Side-chain preferences of a nanobody modelled against a Pragia fontium toxin

A lone tyrosine was the only aromatic residue in the site studied on this toxin from Pragia fontium. It lay on a helical surface of aliphatic and charged side chains, which adjoined a short strand near the amino terminus. All structures and binding effects described here were predicted by computation, and none was measured.

Target sequence: MLKSKEVRLTPKAISDLENIYRYSHREFGQIKAERYIRCIDAALNKLADFPQLGIHYFHLAKDLMGYKVESHIVFYRVQHDVISVLRVLHKSMDYAEYIP

Starting nanobody: QVQLQESGGGLVQPGGSLRLSCAASGFILRLYAMSWVRQAPGEGREWVSYISVNGRSTYYADSVKGRFTIARDNVKNTLYLLMDSLKSDDTAVYYCARFVDSTAPYDDLGGMDVWGQGTQVTVSS

A model of the two together, with the target as the first chain:
Amino acid sequence: MLKSKEVRLTPKAISDLENIYRYSHREFGQIKAERYIRCIDAALNKLADFPQLGIHYFHLAKDLMGYKVESHIVFYRVQHDVISVLRVLHKSMDYAEYIP
Amino acid sequence: QVQLQESGGGLVQPGGSLRLSCAASGFILRLYAMSWVRQAPGEGREWVSYISVNGRSTYYADSVKGRFTIARDNVKNTLYLLMDSLKSDDTAVYYCARFVDSTAPYDDLGGMDVWGQGTQVTVSS
Repeated sequence: MLKSKEVRLTPKAISDLENIYRYSHREFGQIKAERYIRCIDAALNKLADFPQLGIHYFHLAKDLMGYKVESHIVFYRVQHDVISVLRVLHKSMDYAEYIP
Repeated sequence: QVQLQESGGGLVQPGGSLRLSCAASGFILRLYAMSWVRQAPGEGREWVSYISVNGRSTYYADSVKGRFTIARDNVKNTLYLLMDSLKSDDTAVYYCARFVDSTAPYDDLGGMDVWGQGTQVTVSS
């Protein structure tokens, strides 16, 4: 009946992912940067299929979920037909500083 | 520099098929929702089709439903429009366009910030 959800990226999430690619490309070269982005892409598709795989971060924001991918966490919300990705932050960051 | 380049247009008879390609450079195509838009001679731009970031949602203008298919190949950084059962009314310049983000309605031309140069499709008997 209901199929897997659409993935939507906020402007900040897009910027996060472009910065991750740019950093990875500069530091490790094109092949590793592309592989890393493909890992994140696969995680987003998995969350579209199984939105409840992430853990709750409701102390940071209402209905906020997080899913670890390599060295980053994908922060997202589950809506009716949509996974809305709000941020993709490095695991070492202070998340409260970047999630309003 | 951020660019979109369409190709694959041409002259075709009614009932024929074409596959349009849109190559992206200077940005990561998989991060953006994309659309095809067309402009017939003497007319404004008409939204044709939309594909979501992960490709799981696609939408089509009523005039092309069942005949056109939008697809994306994120490995090749390329967007496609497969056009079947072409009619004379499909004659237009076809543009691919990138949405600025996922907040605009799927058929809202104002939400598209990068456009290609266009490729001419002519359907004539």

Residues were numbered sequentially along each chain, without an antibody numbering scheme. At the outset, the nanobody's CDR1 loop faced mainly the toxin's helices, CDR2 met the beginning of the strand, and CDR3 lay near its end. Each variant was made from the current lead, the best design up to that point.

1. I28V+D101G shortened two nanobody residues: Ile28 in CDR1, which rested on the toxin's Tyr21, and Asp101 in CDR3, which lay against its Pro11. The pair was predicted to be very harmful. The variant could not be placed reliably on the toxin. Reduced packing or a more flexible CDR3 may have been responsible, but the two effects were not separable.

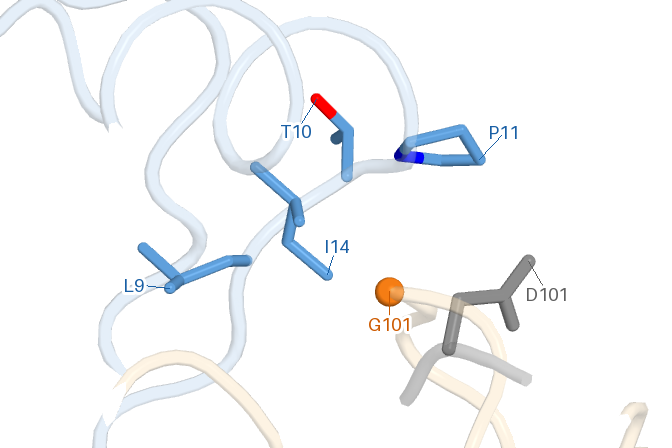
Close-up of D101G with toxin Leu9, Thr10, Pro11 and Ile14, showing the old side chain in gray, the new residue in orange and the target in blue. Only one of the repeated predictions is pictured each time, with dashes for its possible hydrogen bonds; only those that persist from model to model count as bonds in the text.

2. S57Q lengthened a CDR2 serine that touched and hydrogen-bonded to toxin Glu6. This was a predicted gain, and the variant became the current lead. Gln57 lay against Glu6 without the hydrogen bond. Elsewhere, nanobody Leu31 gained packing on toxin Ile14 and Glu18, as did Tyr50 on Glu6. Nanobody Asn54 lost its bond to the Lys5 backbone and its packing on Val7, and Asp101 left Pro11. The benefit may have come from this wider resettling.

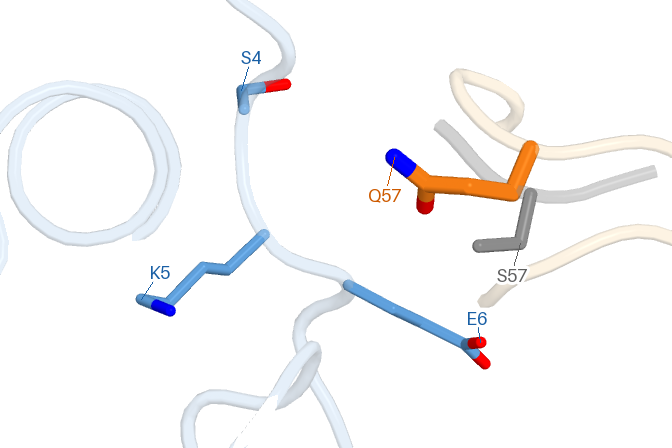
S57Q beside toxin Ser4, Lys5 and Glu6.

3. R56G removed a CDR2 side chain that lay on toxin Asn45 and formed a salt bridge with Asp49. By the model, the variant was far less likely to bind. No dependable complex emerged, suggesting that the charge pair helped to anchor the loop, although glycine could also have loosened the backbone.

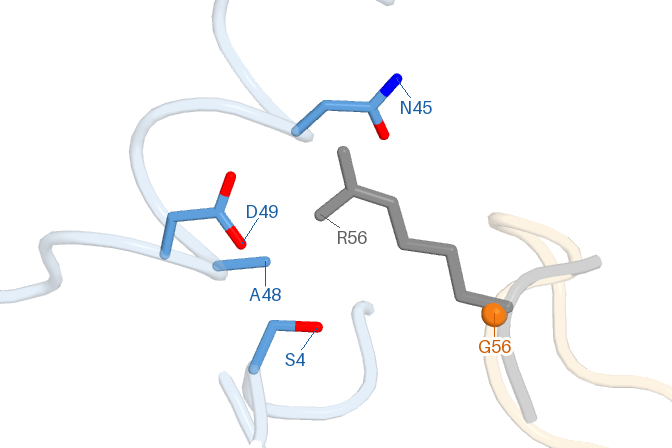
R56G laid onto the earlier design's pose, with toxin Ser4, Asn45, Ala48 and Asp49.

4. Y106D replaced a CDR3 tyrosine that only grazed toxin Arg8. A large predicted loss followed. The aspartate remained just as marginal to Arg8 and formed no salt bridge despite its complementary charge. The contacts did not explain the loss; the ring may have supported the shape of CDR3.

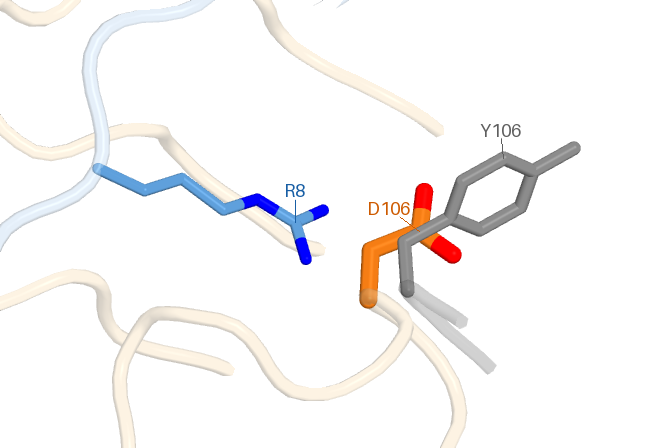
Y106D near toxin Arg8.

5. R56M put an uncharged chain in place of the CDR2 arginine that met toxin Asn45 and Asp49. It was predicted to be strongly deleterious, and the binding orientation became uncertain. Since methionine preserves much of arginine's length, the missing feature was probably the charged, hydrogen-bonding tip.

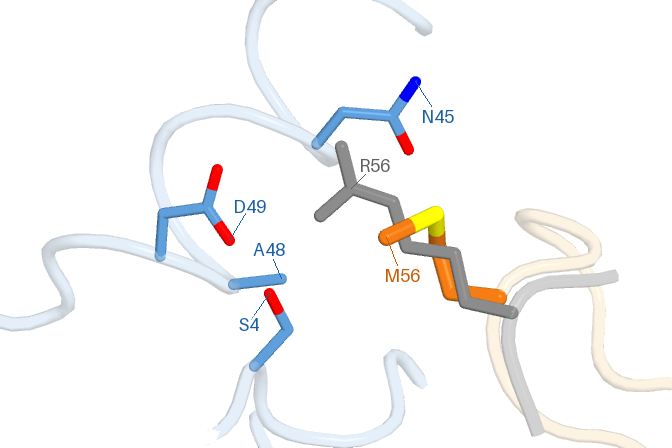
R56M with toxin Ser4, Asn45, Ala48 and Asp49.

6. T103S took a methyl group from a CDR3 residue at the fringe of toxin Arg8. The modelled interaction got weaker. Serine made the same faint contact, so the interface offered no clear cause, though threonine's branching may have steadied the loop.

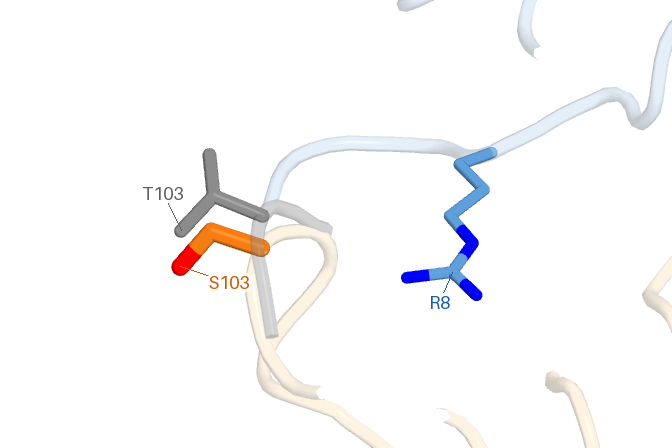
T103S near toxin Arg8.

7. L31M altered the CDR1 leucine seated among toxin Leu9, Ile14, Leu17 and Glu18. The substitution was predicted to be very harmful and left no trustworthy arrangement of the two chains. Hydrophobicity alone was apparently insufficient for this largely nonpolar patch, perhaps because flexible methionine offered a less definite shape.

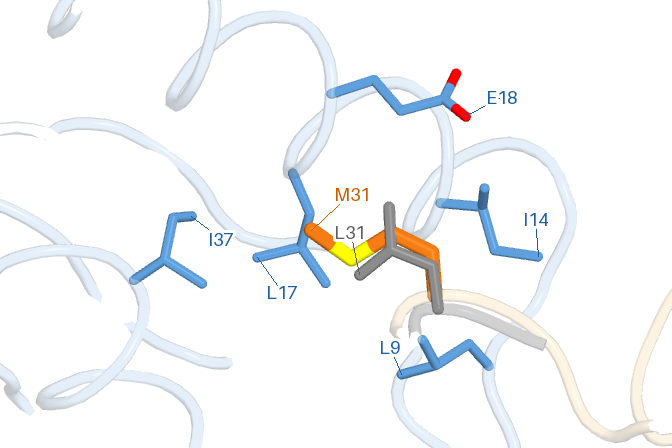
L31M among toxin Leu9, Ile14, Leu17, Glu18 and Ile37.

8. R30S+R56G removed the arginines that formed salt bridges from CDR1 to toxin Asp41 and from CDR2 to toxin Asp49. The predicted loss was large, and the nanobody found no reliable position. R56G had been as damaging alone, so this variant said little about Arg30.

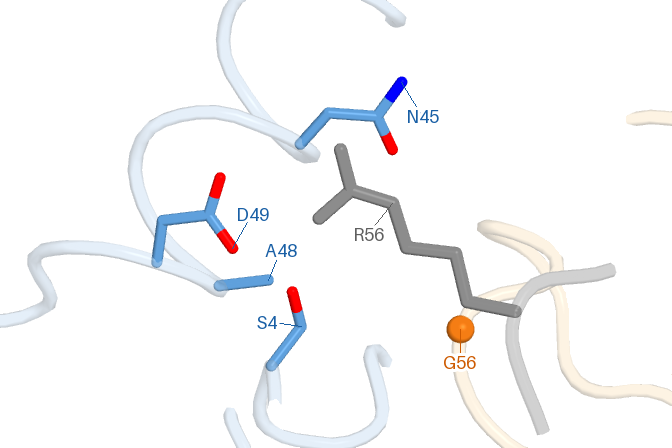
The R56G substitution with toxin Ser4, Asn45, Ala48 and Asp49.

9. V100L enlarged a CDR3 valine that brushed toxin Leu9 and Pro11. It was predicted to be neutral and was not carried forward. Leucine made only a glancing contact with toxin Ile14, so the added carbon probably buried little useful surface.

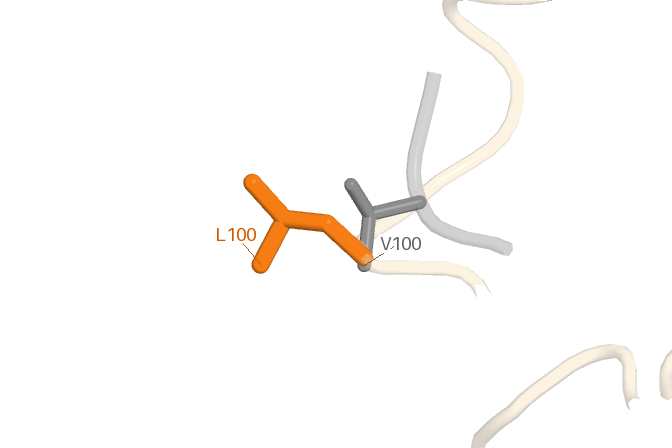
V100L, with no toxin residue close enough to be drawn.

10. Y59D+D101G changed two peripheral residues, Tyr59 of CDR2 near toxin Glu6 and Asp101 of CDR3 near toxin Arg8. Binding became much less likely, by the model, and no convincing complex was obtained. An aspartate near Glu6 could have been repelled. Both variants containing D101G had now fared badly, but neither isolated it.

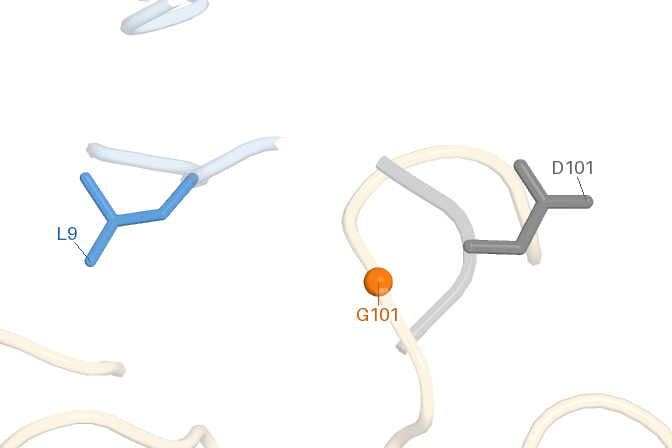
D101G with toxin Leu9.

11. L31F+V53L enlarged the CDR1 leucine on toxin Leu9, Ile14, Leu17 and Glu18, along with a CDR2 valine that scarcely reached toxin Val7. The modelled interaction got stronger, and both substitutions entered the current lead. Phe31 kept the leucine's partners and added Ile37, while Leu53 settled on Val7 and Leu9. Nanobody Tyr50 gained a hydrogen bond to toxin Arg8, and nanobody Ser102 left Arg8 to touch Thr10 and bond to Ser84 of the toxin. Fuller coverage of nonpolar surface was a plausible reason, though neither substitution could be credited alone.

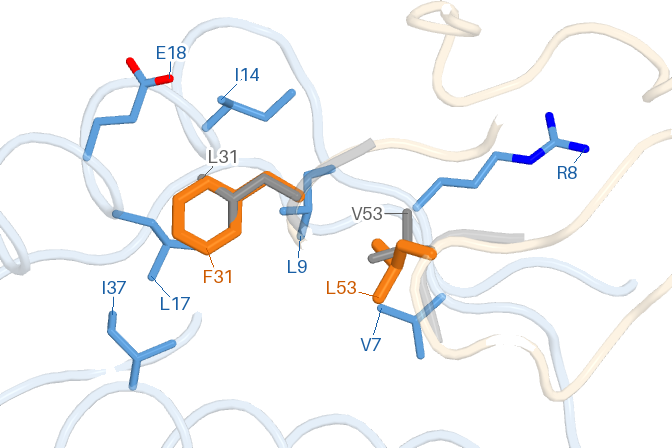
L31F+V53L with toxin Val7, Arg8, Leu9, Ile14, Leu17, Glu18 and Ile37.

12. I28M replaced the CDR1 isoleucine, by then only lightly touching toxin Tyr21. The substitution was predicted to be helpful and was retained. Methionine had no persistent partner in this model, but nearby nanobody Arg30 gained a salt bridge with toxin Glu34. The effect may therefore have been indirect, through an adjustment of CDR1.

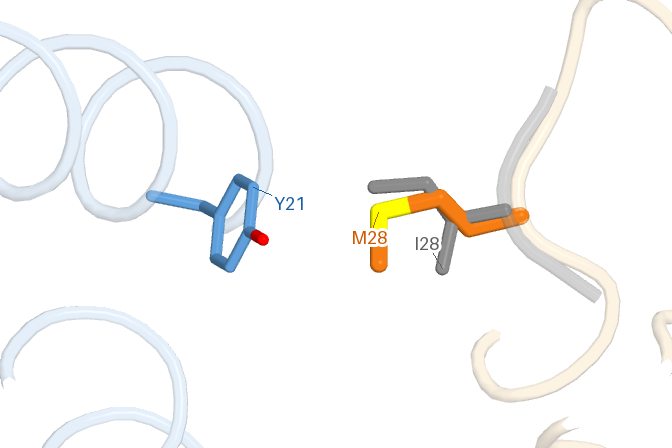
I28M near toxin Tyr21.

13. L53V+V100G restored valine where CDR2 Leu53 had covered toxin Val7 and Leu9, and removed a CDR3 side chain that skimmed toxin Leu9 and Pro11. The combination was predicted to be beneficial and became the current lead. Val53 only grazed Val7 and Leu9, Gly100 hardly met Pro11, and nanobody Tyr50 lost its bond to toxin Arg8. These sparser contacts did not account for the gain, although glycine may have let CDR3 adopt a more favorable shape.

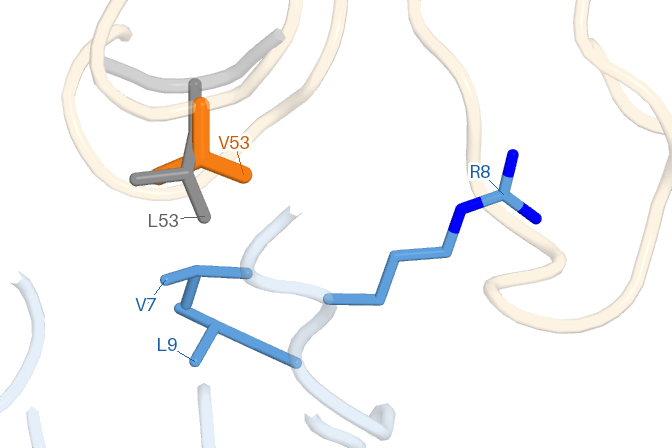
L53V beside toxin Val7, Arg8 and Leu9.

14. N54F placed an aromatic ring where a CDR2 asparagine had hydrogen-bonded to toxin Asn45. The result was a large predicted loss. Phe54 lay against toxin Asp41 and Leu44, and Val53 gained packing on toxin Leu9, but both the Asn45 bond and the salt bridge from nanobody Arg30 to Asp41 disappeared. Covering a carboxylate with a nonpolar ring at the expense of its charged partner was probably a poor exchange.

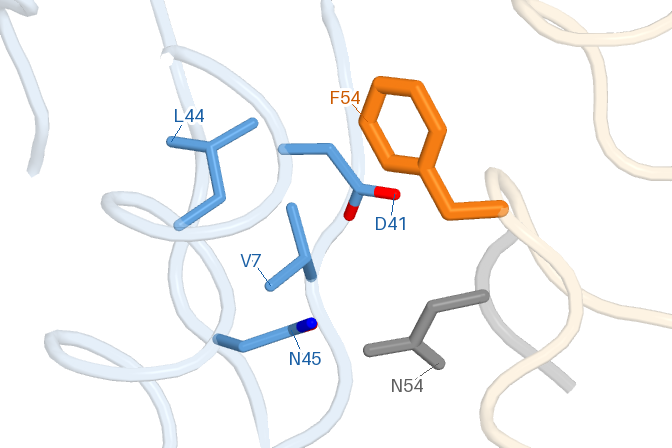
N54F with toxin Val7, Asp41, Leu44 and Asn45.

15. Q57T shortened the CDR2 glutamine lying against toxin Glu6. By the model, this variant was less likely to bind. Threonine still touched Glu6, and nanobody Val53 gained packing on toxin Leu9, so no lost contact explained the result. Together with the earlier serine, it suggested that glutamine's reach suited this position better than a short hydroxyl-bearing side chain.

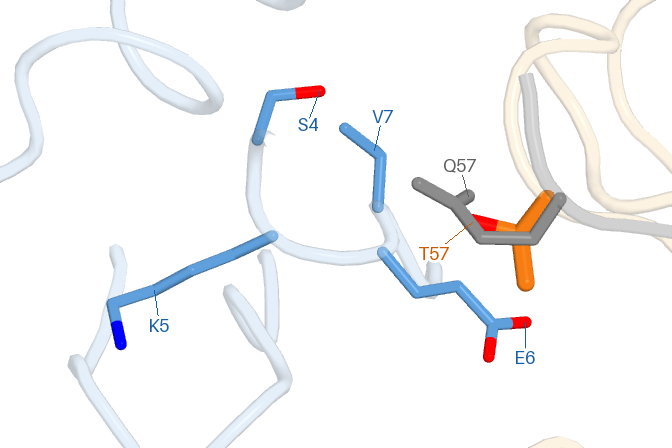
Q57T beside toxin Ser4, Lys5, Glu6 and Val7.

16. Y50N+Q57Y changed two CDR2 residues that pressed against toxin Glu6, with Tyr50 also hydrogen-bonding to it. The modelled interaction got much weaker. Asn50 had no lasting contact, whereas Tyr57 stretched along toxin Ser4, Lys5 and Glu6 and bonded to the Ser4 backbone. Nanobody Arg30, Tyr32 and Val53 gained contacts, but Phe31 left toxin Ile14, and CDR3 Ser102 and Ala104 lost their backbone hydrogen bonds to toxin Arg8. The new contacts apparently could not offset a poorer hold on Glu6 and Arg8, though each substitution's share was unresolved.

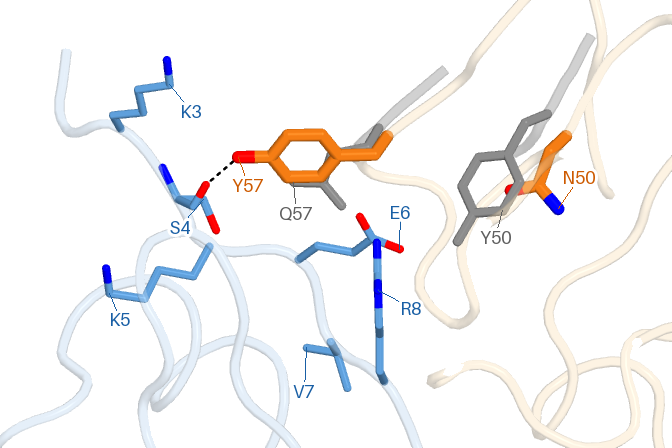
Y50N+Q57Y along toxin residues Lys3 to Arg8.

17. R56G, now applied to the current lead, removed an arginine that hydrogen-bonded to toxin Ser4, lay on Asn45 and paired with Asp49. It was again predicted to be strongly deleterious. Gly56 made no sustained contact, and nanobody Asn54 lost its bond to Asn45. Added packing by nanobody Arg30, Val53 and Asn54 did not compensate, supporting the inference that Arg56 anchored this edge of the interface.

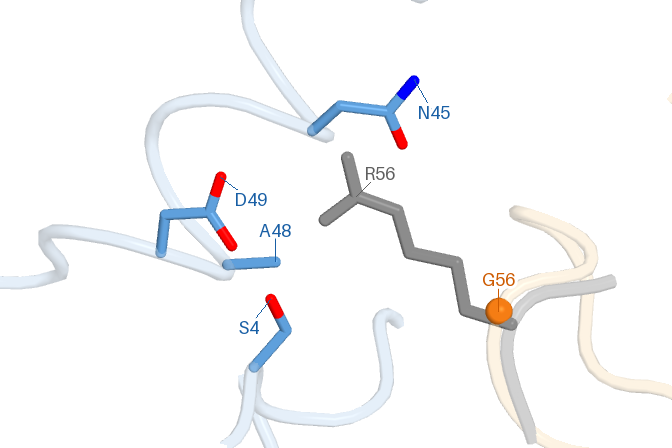
R56G near toxin Ser4, Asn45, Ala48 and Asp49.

The best design overall was variant 13, which differed from the start by I28M+L31F+S57Q+V100G. Its interface was predicted with confidence, and by the model it was far more likely to bind than the starting nanobody.

Final nanobody: QVQLQESGGGLVQPGGSLRLSCAASGFMLRFYAMSWVRQAPGEGREWVSYISVNGRQTYYADSVKGRFTIARDNVKNTLYLLMDSLKSDDTAVYYCARFGDSTAPYDDLGGMDVWGQGTQVTVSS

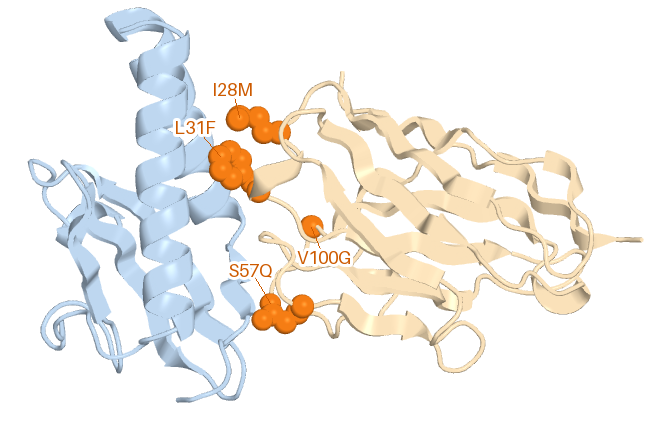
The whole final complex, with the toxin in pale blue, the nanobody in pale orange and the side chains that differ from the start as orange spheres.

On the toxin's helical surface, the predictions favored a firmly shaped hydrophobic residue flanked by positive charges. Nanobody Phe31 covered toxin Leu9, Ile14, Leu17, Glu18 and Ile37. Beside it in the final model, nanobody Tyr32 rested on Ile14 and Met28 on Tyr21, although the latter contact was not seen consistently. Nanobody Arg30 paired with toxin Glu34 and Asp41, while Arg56, the best-supported requirement, paired with toxin Asp49.

Along and beside the strand, the predictions favored side chains capable of hydrogen bonding. Nanobody Tyr50, Ser52 and Gln57 surrounded toxin Glu6, and the small amide of Asn54 bonded to toxin Asn45. CDR3 made backbone hydrogen bonds to toxin Arg8 through Ser102 and Ala104, and accepted side chains of different sizes at position 100. The models argued against removing the charge at nanobody position 56, placing methionine at 31 or a bulky ring at 54, and shortening Gln57. They also favored keeping Thr103 and Tyr106, whose replacement was predicted to be harmful even though they scarcely met the toxin.